A methionine, flanked by a leucine and a pair of glutamates, lies at the centre of a helical binding site on the target, a TfoX/Sxy family protein from Pokkaliibacter. The binder is a nanobody of 112 residues. All structures here are computed, and calculation rather than measurement decides whether an edit strengthens binding, weakens it or leaves it alone.

Target sequence: MALLPNLGPKSAALLAAIGITQAEQIAELGAVGVYHRLEQAGMKVSLNLLWAMAAGLQQRHWTALTASEKARLLMELEEWREWQRMSHAAADSGDT

Starting nanobody: EVQLVESGGGLVQAGGSLRLSCVASGIIFKSRLNAWYRQPPGNERDWVATIARGTILIADSVKGRFTVSRDNAKNTLYLQMNSLEPEDTATYYCWDFRNRIWGQGTLVTVSS

A model of the two together, with the target as the first chain:
């Protein structure tokens, strides 16, 4: 069954591969957090999946997202990526 | 040491075109999230356009009239503004997300 509006069987399979099988998991992490986990797992996913999850959490069709909303999602994604880089650098240095 | 410098602003008649430039030093624009914002006189700074990771987003109010691009060889971000309207009058700012750095801005005035 569909996890959220806008998500089909292919998207559901990708999410299941990283342990995401419930809509509540997507709501808790947020669309951007889930998208970033897919990236970290090496999945080749388009930004359309990010739009689909973000809109689906609001019960909206993904084409209804405005350019401004998409710009905010991309900035949030860069925050996750930046956080990942800082965590990687800390682990490499051996410091806390 | 990180610096963004905008240029290309000025006075233009409605219907005209301008190309704004933002030259970066101390950072490399390649693949980074960069954006253009504008601040109309007496108002808040508004988002105009974003370029990141092969993705371009343009604010609905200027879609079809404005485009954003990046020249990695020159480390320069561009905003091409066509079919300008008096409502486009603002100080235009270049922004780098990673360093949270704004440029000084370049004033665009569109006369009717």
């Amino acid at each position: 069954m569909a996890l959220l509006p806008n998500l089909g069987p292919k998207s559901a399979a990708l999410l299941a591969a990283i342990g995401i099988t419930q809509a509540e998991q997507i709501a808790e992490l947020g669309a951007v957090g889930v998208y970033h986990r897919l990236e970290q797992a090496g999945m080749k996913v388009s930004l359309n999946l990010l739009w689909a999850m973000a809109a689906g959490l609001q019960q909206r069709h993904w084409t209804a997202l405005t350019a401004s909303e998409k710009a905010r999602l991309l900035m949030e994604l860069e925050e996750w990526r930046e956080w990942q880089r800082m965590s990687h650098a800390a682990a490499d240095s051996g410091d806390t | 040491e990180v610096q963004l410098v905008e240029s290309g602003g000025g006075l233009v008649q409605a219907g005209g075109s301008l190309r704004l430039s933002c030259v970066a030093s101390g950072i490399i624009f390649k693949s980074r999230l960069n954006a253009w914002y504008r601040q109309p006189p007496g108002n808040e700074r508004d988002w105009v356009a974003t370029i990141a990771r092969g993705t371009i987003l343009i604010a609905d109010s200027v879609k079809g009239r404005f485009t954003v691009s990046r020249d990695n060889a020159k480390n320069t971000l561009y905003l091409q503004m066509n079919s300008l309207e008096p409502e486009d009058t603002a100080t235009y700012y270049c922004w780098d997300f990673r360093n949270r750095i704004w440029g000084q801005g370049t004033l665009v005035t569109v006369s009717s």

Residues are numbered sequentially along each chain, not by an antibody scheme. At the start, the binder's Leu33 (CDR1), Trp95 and Phe97 (both CDR3) gather around the target's Met75. The binder's framework Trp47 and CDR2 Leu57 cover the helix near the target's Ala71. Each step edits the best design so far and is compared with it.

The first step, Thr55→Tyr + Arg98→Ile, is strongly disfavored by the calculation. Thr55 in CDR2 rested against the target's Leu47 and Leu74, while Arg98 in CDR3 lay near the like charge of the target's Arg85. The variant has no reliable docked structure. The tyrosine may be too bulky, but the two effects cannot be separated, and neither edit is kept.

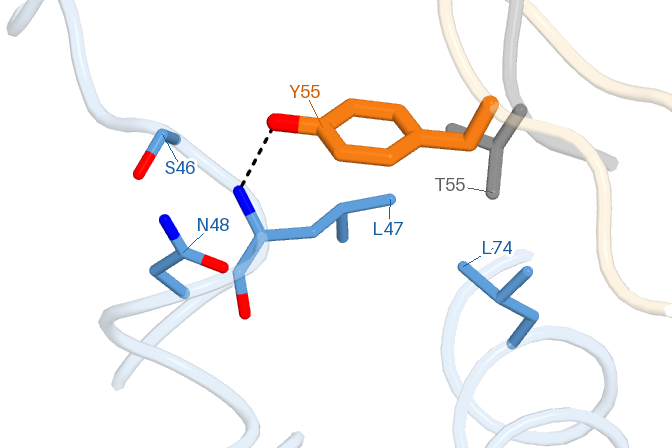
Thr55→Tyr beside the target's Leu47 and Leu74, with the old side chain gray, the new one orange and target residues blue. Each close-up shows one of several predicted models, with close polar atoms joined by dashes; the discussion ignores those that don't recur across predictions.

Leu33→Val + Leu57→Ala + Ile58→Val + Arg100→Asp is predicted to be highly deleterious and is discarded. Leu33 lay against the target's Leu74, Met75 and Glu78, and Leu57 against its Lys70, Ala71 and Leu74. The other two residues only grazed the target. Shortening both leucines plausibly removes too much nonpolar surface, although no trustworthy complex emerges to show it.

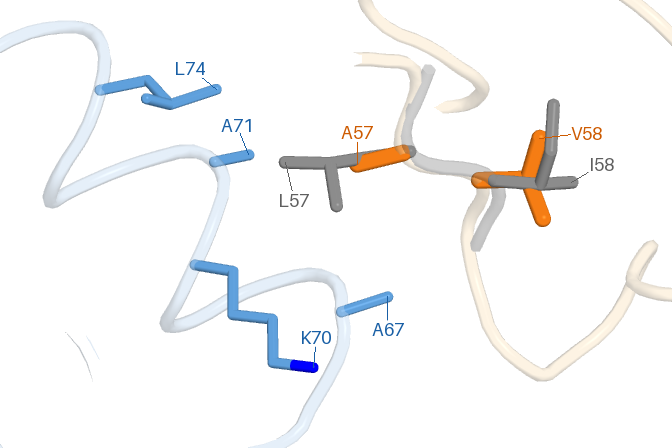
Leu57→Ala and Ile58→Val laid onto the earlier pose, near the target's Ala67, Lys70, Ala71 and Leu74.

The calculation strongly disfavors Arg53→Tyr + Leu57→Phe. Replacing Arg53 in CDR2 removes a positive charge close to the target's Arg81, which might seem helpful, but the accompanying ring must fit where Leu57 met the helix. The variant cannot be placed with confidence, and the starting design stands.

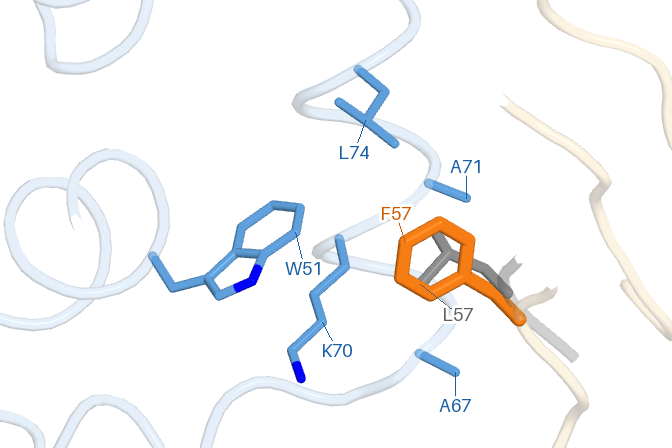
Leu57→Phe among the target's Trp51, Ala67, Lys70, Ala71 and Leu74.

Ala52→Leu is predicted to be beneficial and gives a new best design so far. The CDR2 alanine made no consistent contact, whereas leucine reaches the target's Glu78. A glutamate has methylene groups beneath its charged tip, and covering them probably explains the gain.

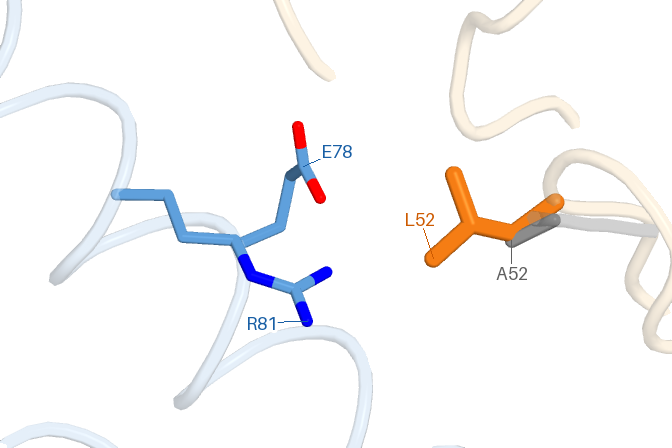
Ala52→Leu near the target's Glu78 and Arg81.

Thr50→Ser + Phe97→His is disfavored by the calculation, and both edits are dropped. Either residue at CDR2 position 50 only brushes the target's Ala71. His97 forms a hydrogen bond to the backbone of the target's Met75 and still touches Met75 and Glu78, but gives up phenylalanine's contact with Glu79. The binder's Trp95 also loses Met75, and its Arg53 loses a salt bridge to Glu78. The new bond apparently does not repay these losses.

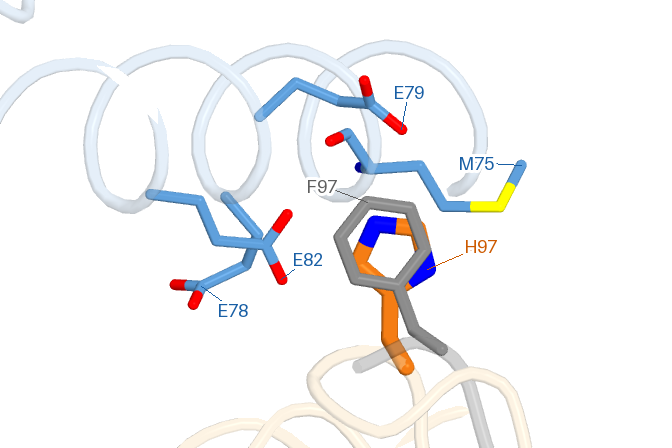
Phe97→His beside the target's Met75, Glu78, Glu79 and Glu82.

Thr55→Ile is predicted to be neutral and is not adopted. Both side chains branch at the β-carbon and lean on the target's Leu47, so the threonine hydroxyl seems dispensable. Elsewhere, the binder's Phe97 slips away from the target's Glu79.

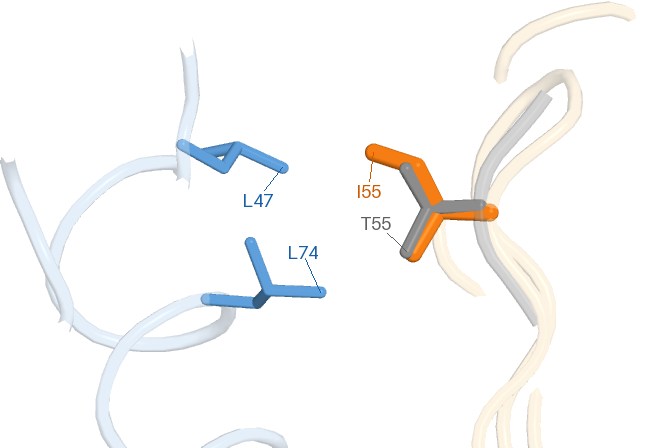
Thr55→Ile next to the target's Leu47 and Leu74.

Arg53→Lys + Thr55→Tyr + Leu57→Lys + Phe97→Gly is predicted to be deleterious and is set aside. The nanobody docks differently. Lys53 pairs with the target's Glu76 instead of Glu78, Tyr55 meets the target's Leu29 and Trp80, and Lys57 meets its Trp83 and Ser87. Gly97 has no lasting contact. Removing nonpolar side chains at 57 and 97 may leave too little to hold the original arrangement.

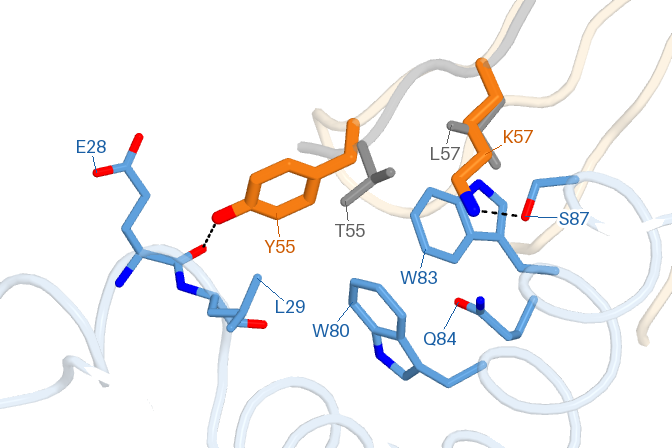
Leu57→Lys and Thr55→Tyr near the target's Leu29, Trp80, Trp83 and Ser87, with the old binder laid onto the new pose.

Leu57→Phe alone is strongly disfavored by the calculation, so leucine stays. The close fit against the target's Lys70, Ala71 and Leu74 gives way to an uncertain docking. Both residues are hydrophobic, which points to shape: a rigid ring probably cannot settle where the branched chain does. This edit could by itself account for the earlier result with Arg53→Tyr.

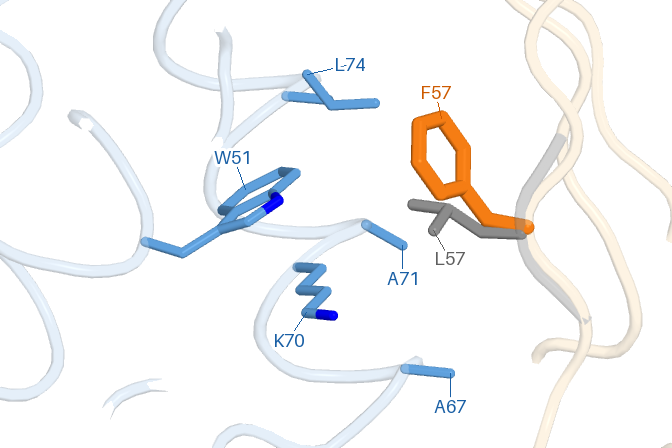
Leu57→Phe laid onto the earlier pose, among the target's Trp51, Ala67, Lys70, Ala71 and Leu74.

The calculation favors Ser31→Gly + Phe97→Leu, and both edits are carried forward. Leu97 preserves the ring's contacts with the target's Met75, Glu78 and Glu79, so aromaticity appears unnecessary here. Gly31 in CDR1 comes just within reach of Glu78, and the binder's Arg98 gains a salt bridge to the target's Glu82. The loops may be seating better, though neither edit can be credited alone.

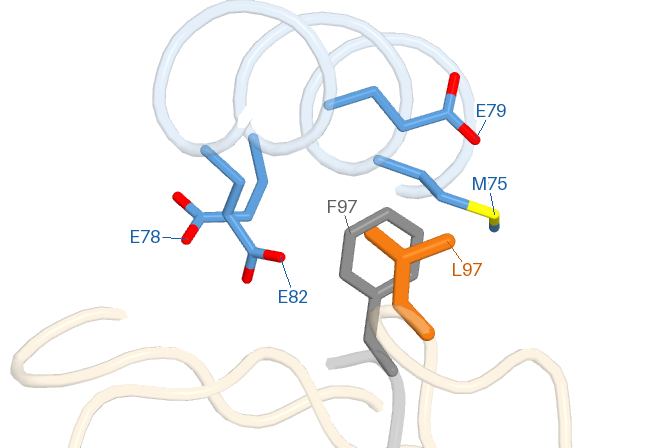
Phe97→Leu against the target's Met75, Glu78, Glu79 and Glu82.

Leu57→His + Leu97→Phe is predicted to be severely deleterious and is rejected. Rings replace the leucines on the target's Ala71 and Met75 patches, and no dependable complex results. Since phenylalanine at 97 docked in earlier designs, the polar ring at 57 is the likelier cause.

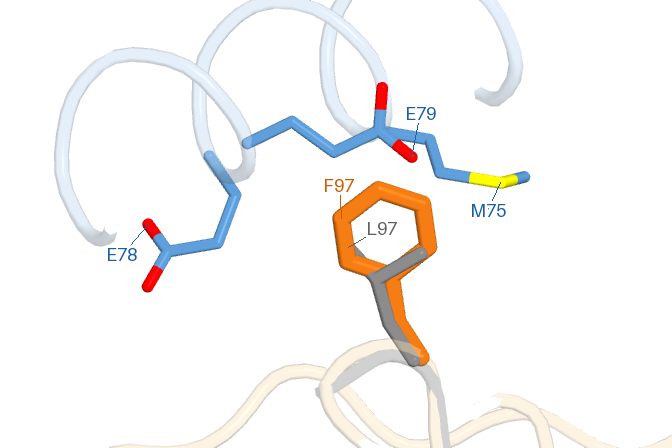
Leu97→Phe laid onto the earlier pose, beside the target's Met75, Glu78 and Glu79.

Ile58→Tyr + Arg100→Gln is heavily disfavored by the calculation and goes no further. Tyrosine at CDR2 position 58 skims the target's Ala67, as isoleucine did. In CDR3, Arg100 had formed a salt bridge with the target's Glu79, which the uncharged glutamine hardly reaches. Losing that pairing may contribute, but the contacts do not fully explain so large a drop.

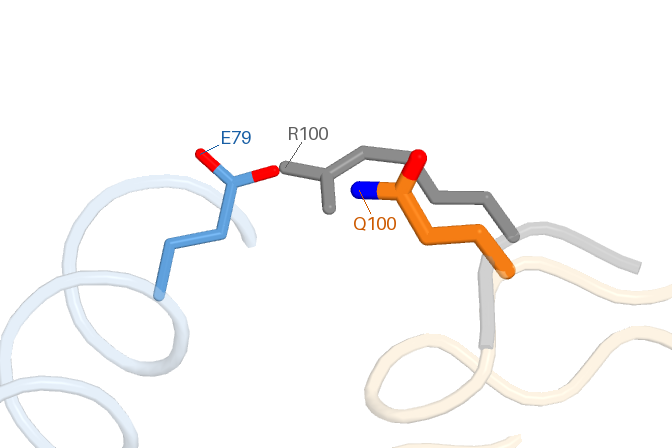
Arg100→Gln near the target's Glu79.

The single edit Leu33→Thr is predicted to be highly deleterious, and leucine is retained. Leu33 spanned the target's Leu74, Met75 and Glu78, whereas the threonine variant finds no convincing placement. Like the valine tried earlier, threonine is shorter and β-branched, suggesting that this position needs leucine's nonpolar reach.

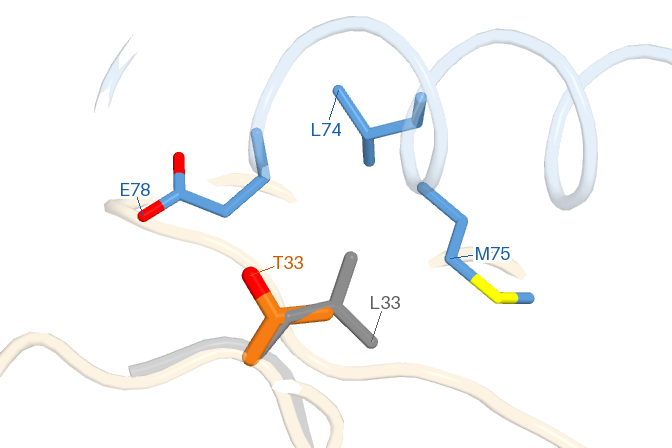
Leu33→Thr laid onto the earlier pose, facing the target's Leu74, Met75 and Glu78.

Thr50→Val + Gly54→Asp + Thr55→Ile + Asn99→Asp is favored by the calculation and becomes the best design so far. Val50, with a methyl in place of a hydroxyl, settles against the target's Met75, and position 55 shifts from the target's Leu74 to its Leu47. Neither aspartate makes a steady contact. The binder's Arg53 loses its bridge to Glu78, and its Leu57 loses Leu74. Because Thr55→Ile was neutral earlier, Val50 is a plausible source of the gain, but it is not tested alone.

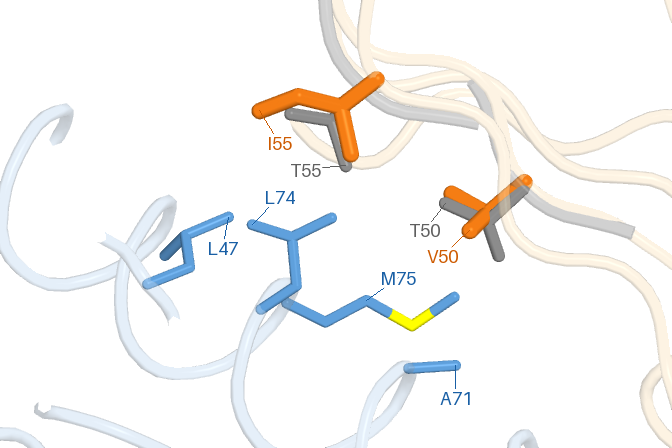
Thr55→Ile and Thr50→Val near the target's Leu47, Ala71, Leu74 and Met75.

Arg98→Lys makes essentially no predicted difference, and arginine remains. Lysine still lies against the target's Glu82, but loses both the salt bridge to it and the unfavorable closeness to the target's Arg85. The two changes may roughly cancel.

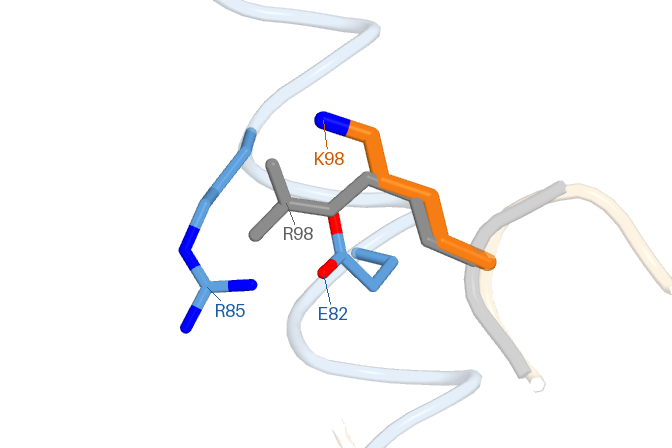
Arg98→Lys near the target's Glu82 and Arg85.

Ala35→Met is predicted to be deleterious and is not kept. The longer CDR1 side chain presses on the target's Met75, which alanine scarcely touched, and the binder's Trp47 gains a hydrogen bond to the target's Ser68. However, the binder's Val50 loses Met75, so the methionine seems to displace an existing contact in an already filled space.

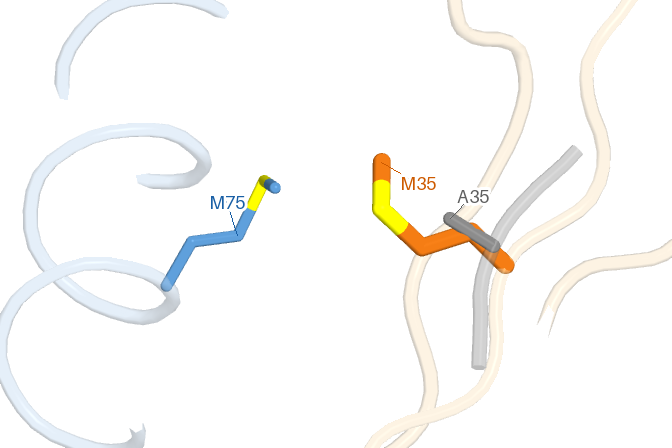
Ala35→Met beside the target's Met75.

The calculation strongly disfavors Leu57→Trp + Ile58→Met, and the pair is dropped. Leu57 sat on the target's Lys70 and Ala71, with Ile58 at the fringe near Ala67. No credible docking survives. The indole is probably too large, in keeping with the other rings at 57, though Met58 may contribute.

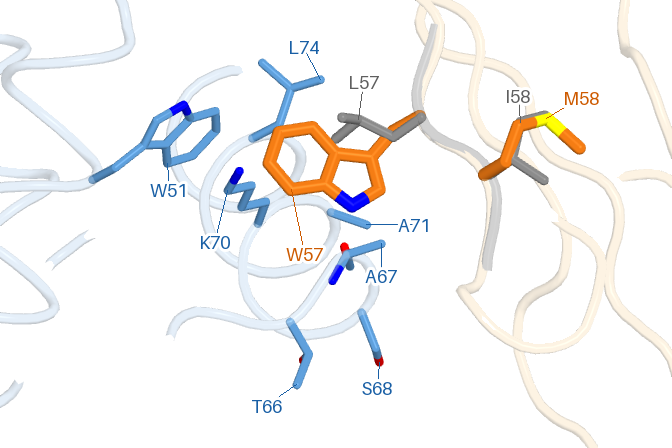
Leu57→Trp and Ile58→Met laid onto the earlier pose, near the target's Ala67, Lys70, Ala71 and Leu74.

The best design overall carries Ser31→Gly + Thr50→Val + Ala52→Leu + Gly54→Asp + Thr55→Ile + Phe97→Leu + Asn99→Asp. It is predicted to bind far better than the start, with a confidently modelled interface.

Final nanobody: EVQLVESGGGLVQAGGSLRLSCVASGIIFKGRLNAWYRQPPGNERDWVAVILRDIILIADSVKGRFTVSRDNAKNTLYLQMNSLEPEDTATYYCWDLRDRIWGQGTLVTVSS

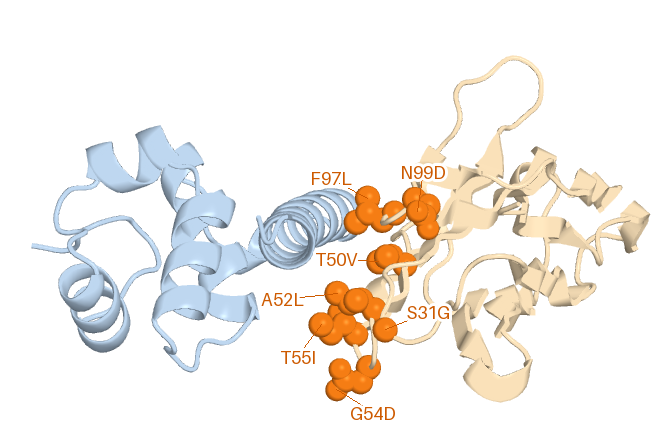
The final complex, with the target pale blue, the binder pale orange and side chains that differ from the start as orange spheres.

Against this target, the predictions favor medium-sized aliphatic side chains along the helix from Ala71 to Glu79. Binder Leu33, Val50 and Leu97 surround the target's Met75, and binder Leu52 covers its Leu74 and Glu78. Leu57 fits over the target's Lys70 and Ala71, with the unedited Trp47 alongside, while threonine or isoleucine at 55 suits the target's Leu47. At the rim, arginine or lysine serves at 98 beside the target's Glu82, and Arg100 appears worth keeping near its Glu79.

The predictions argue against shortening Leu33, crowding the target's Met75 from position 35 and, above all, replacing Leu57, where every variant containing a substitute fares worse. With less certainty, since these edits came with others, they also discourage tyrosine at 55 and histidine or glycine at 97.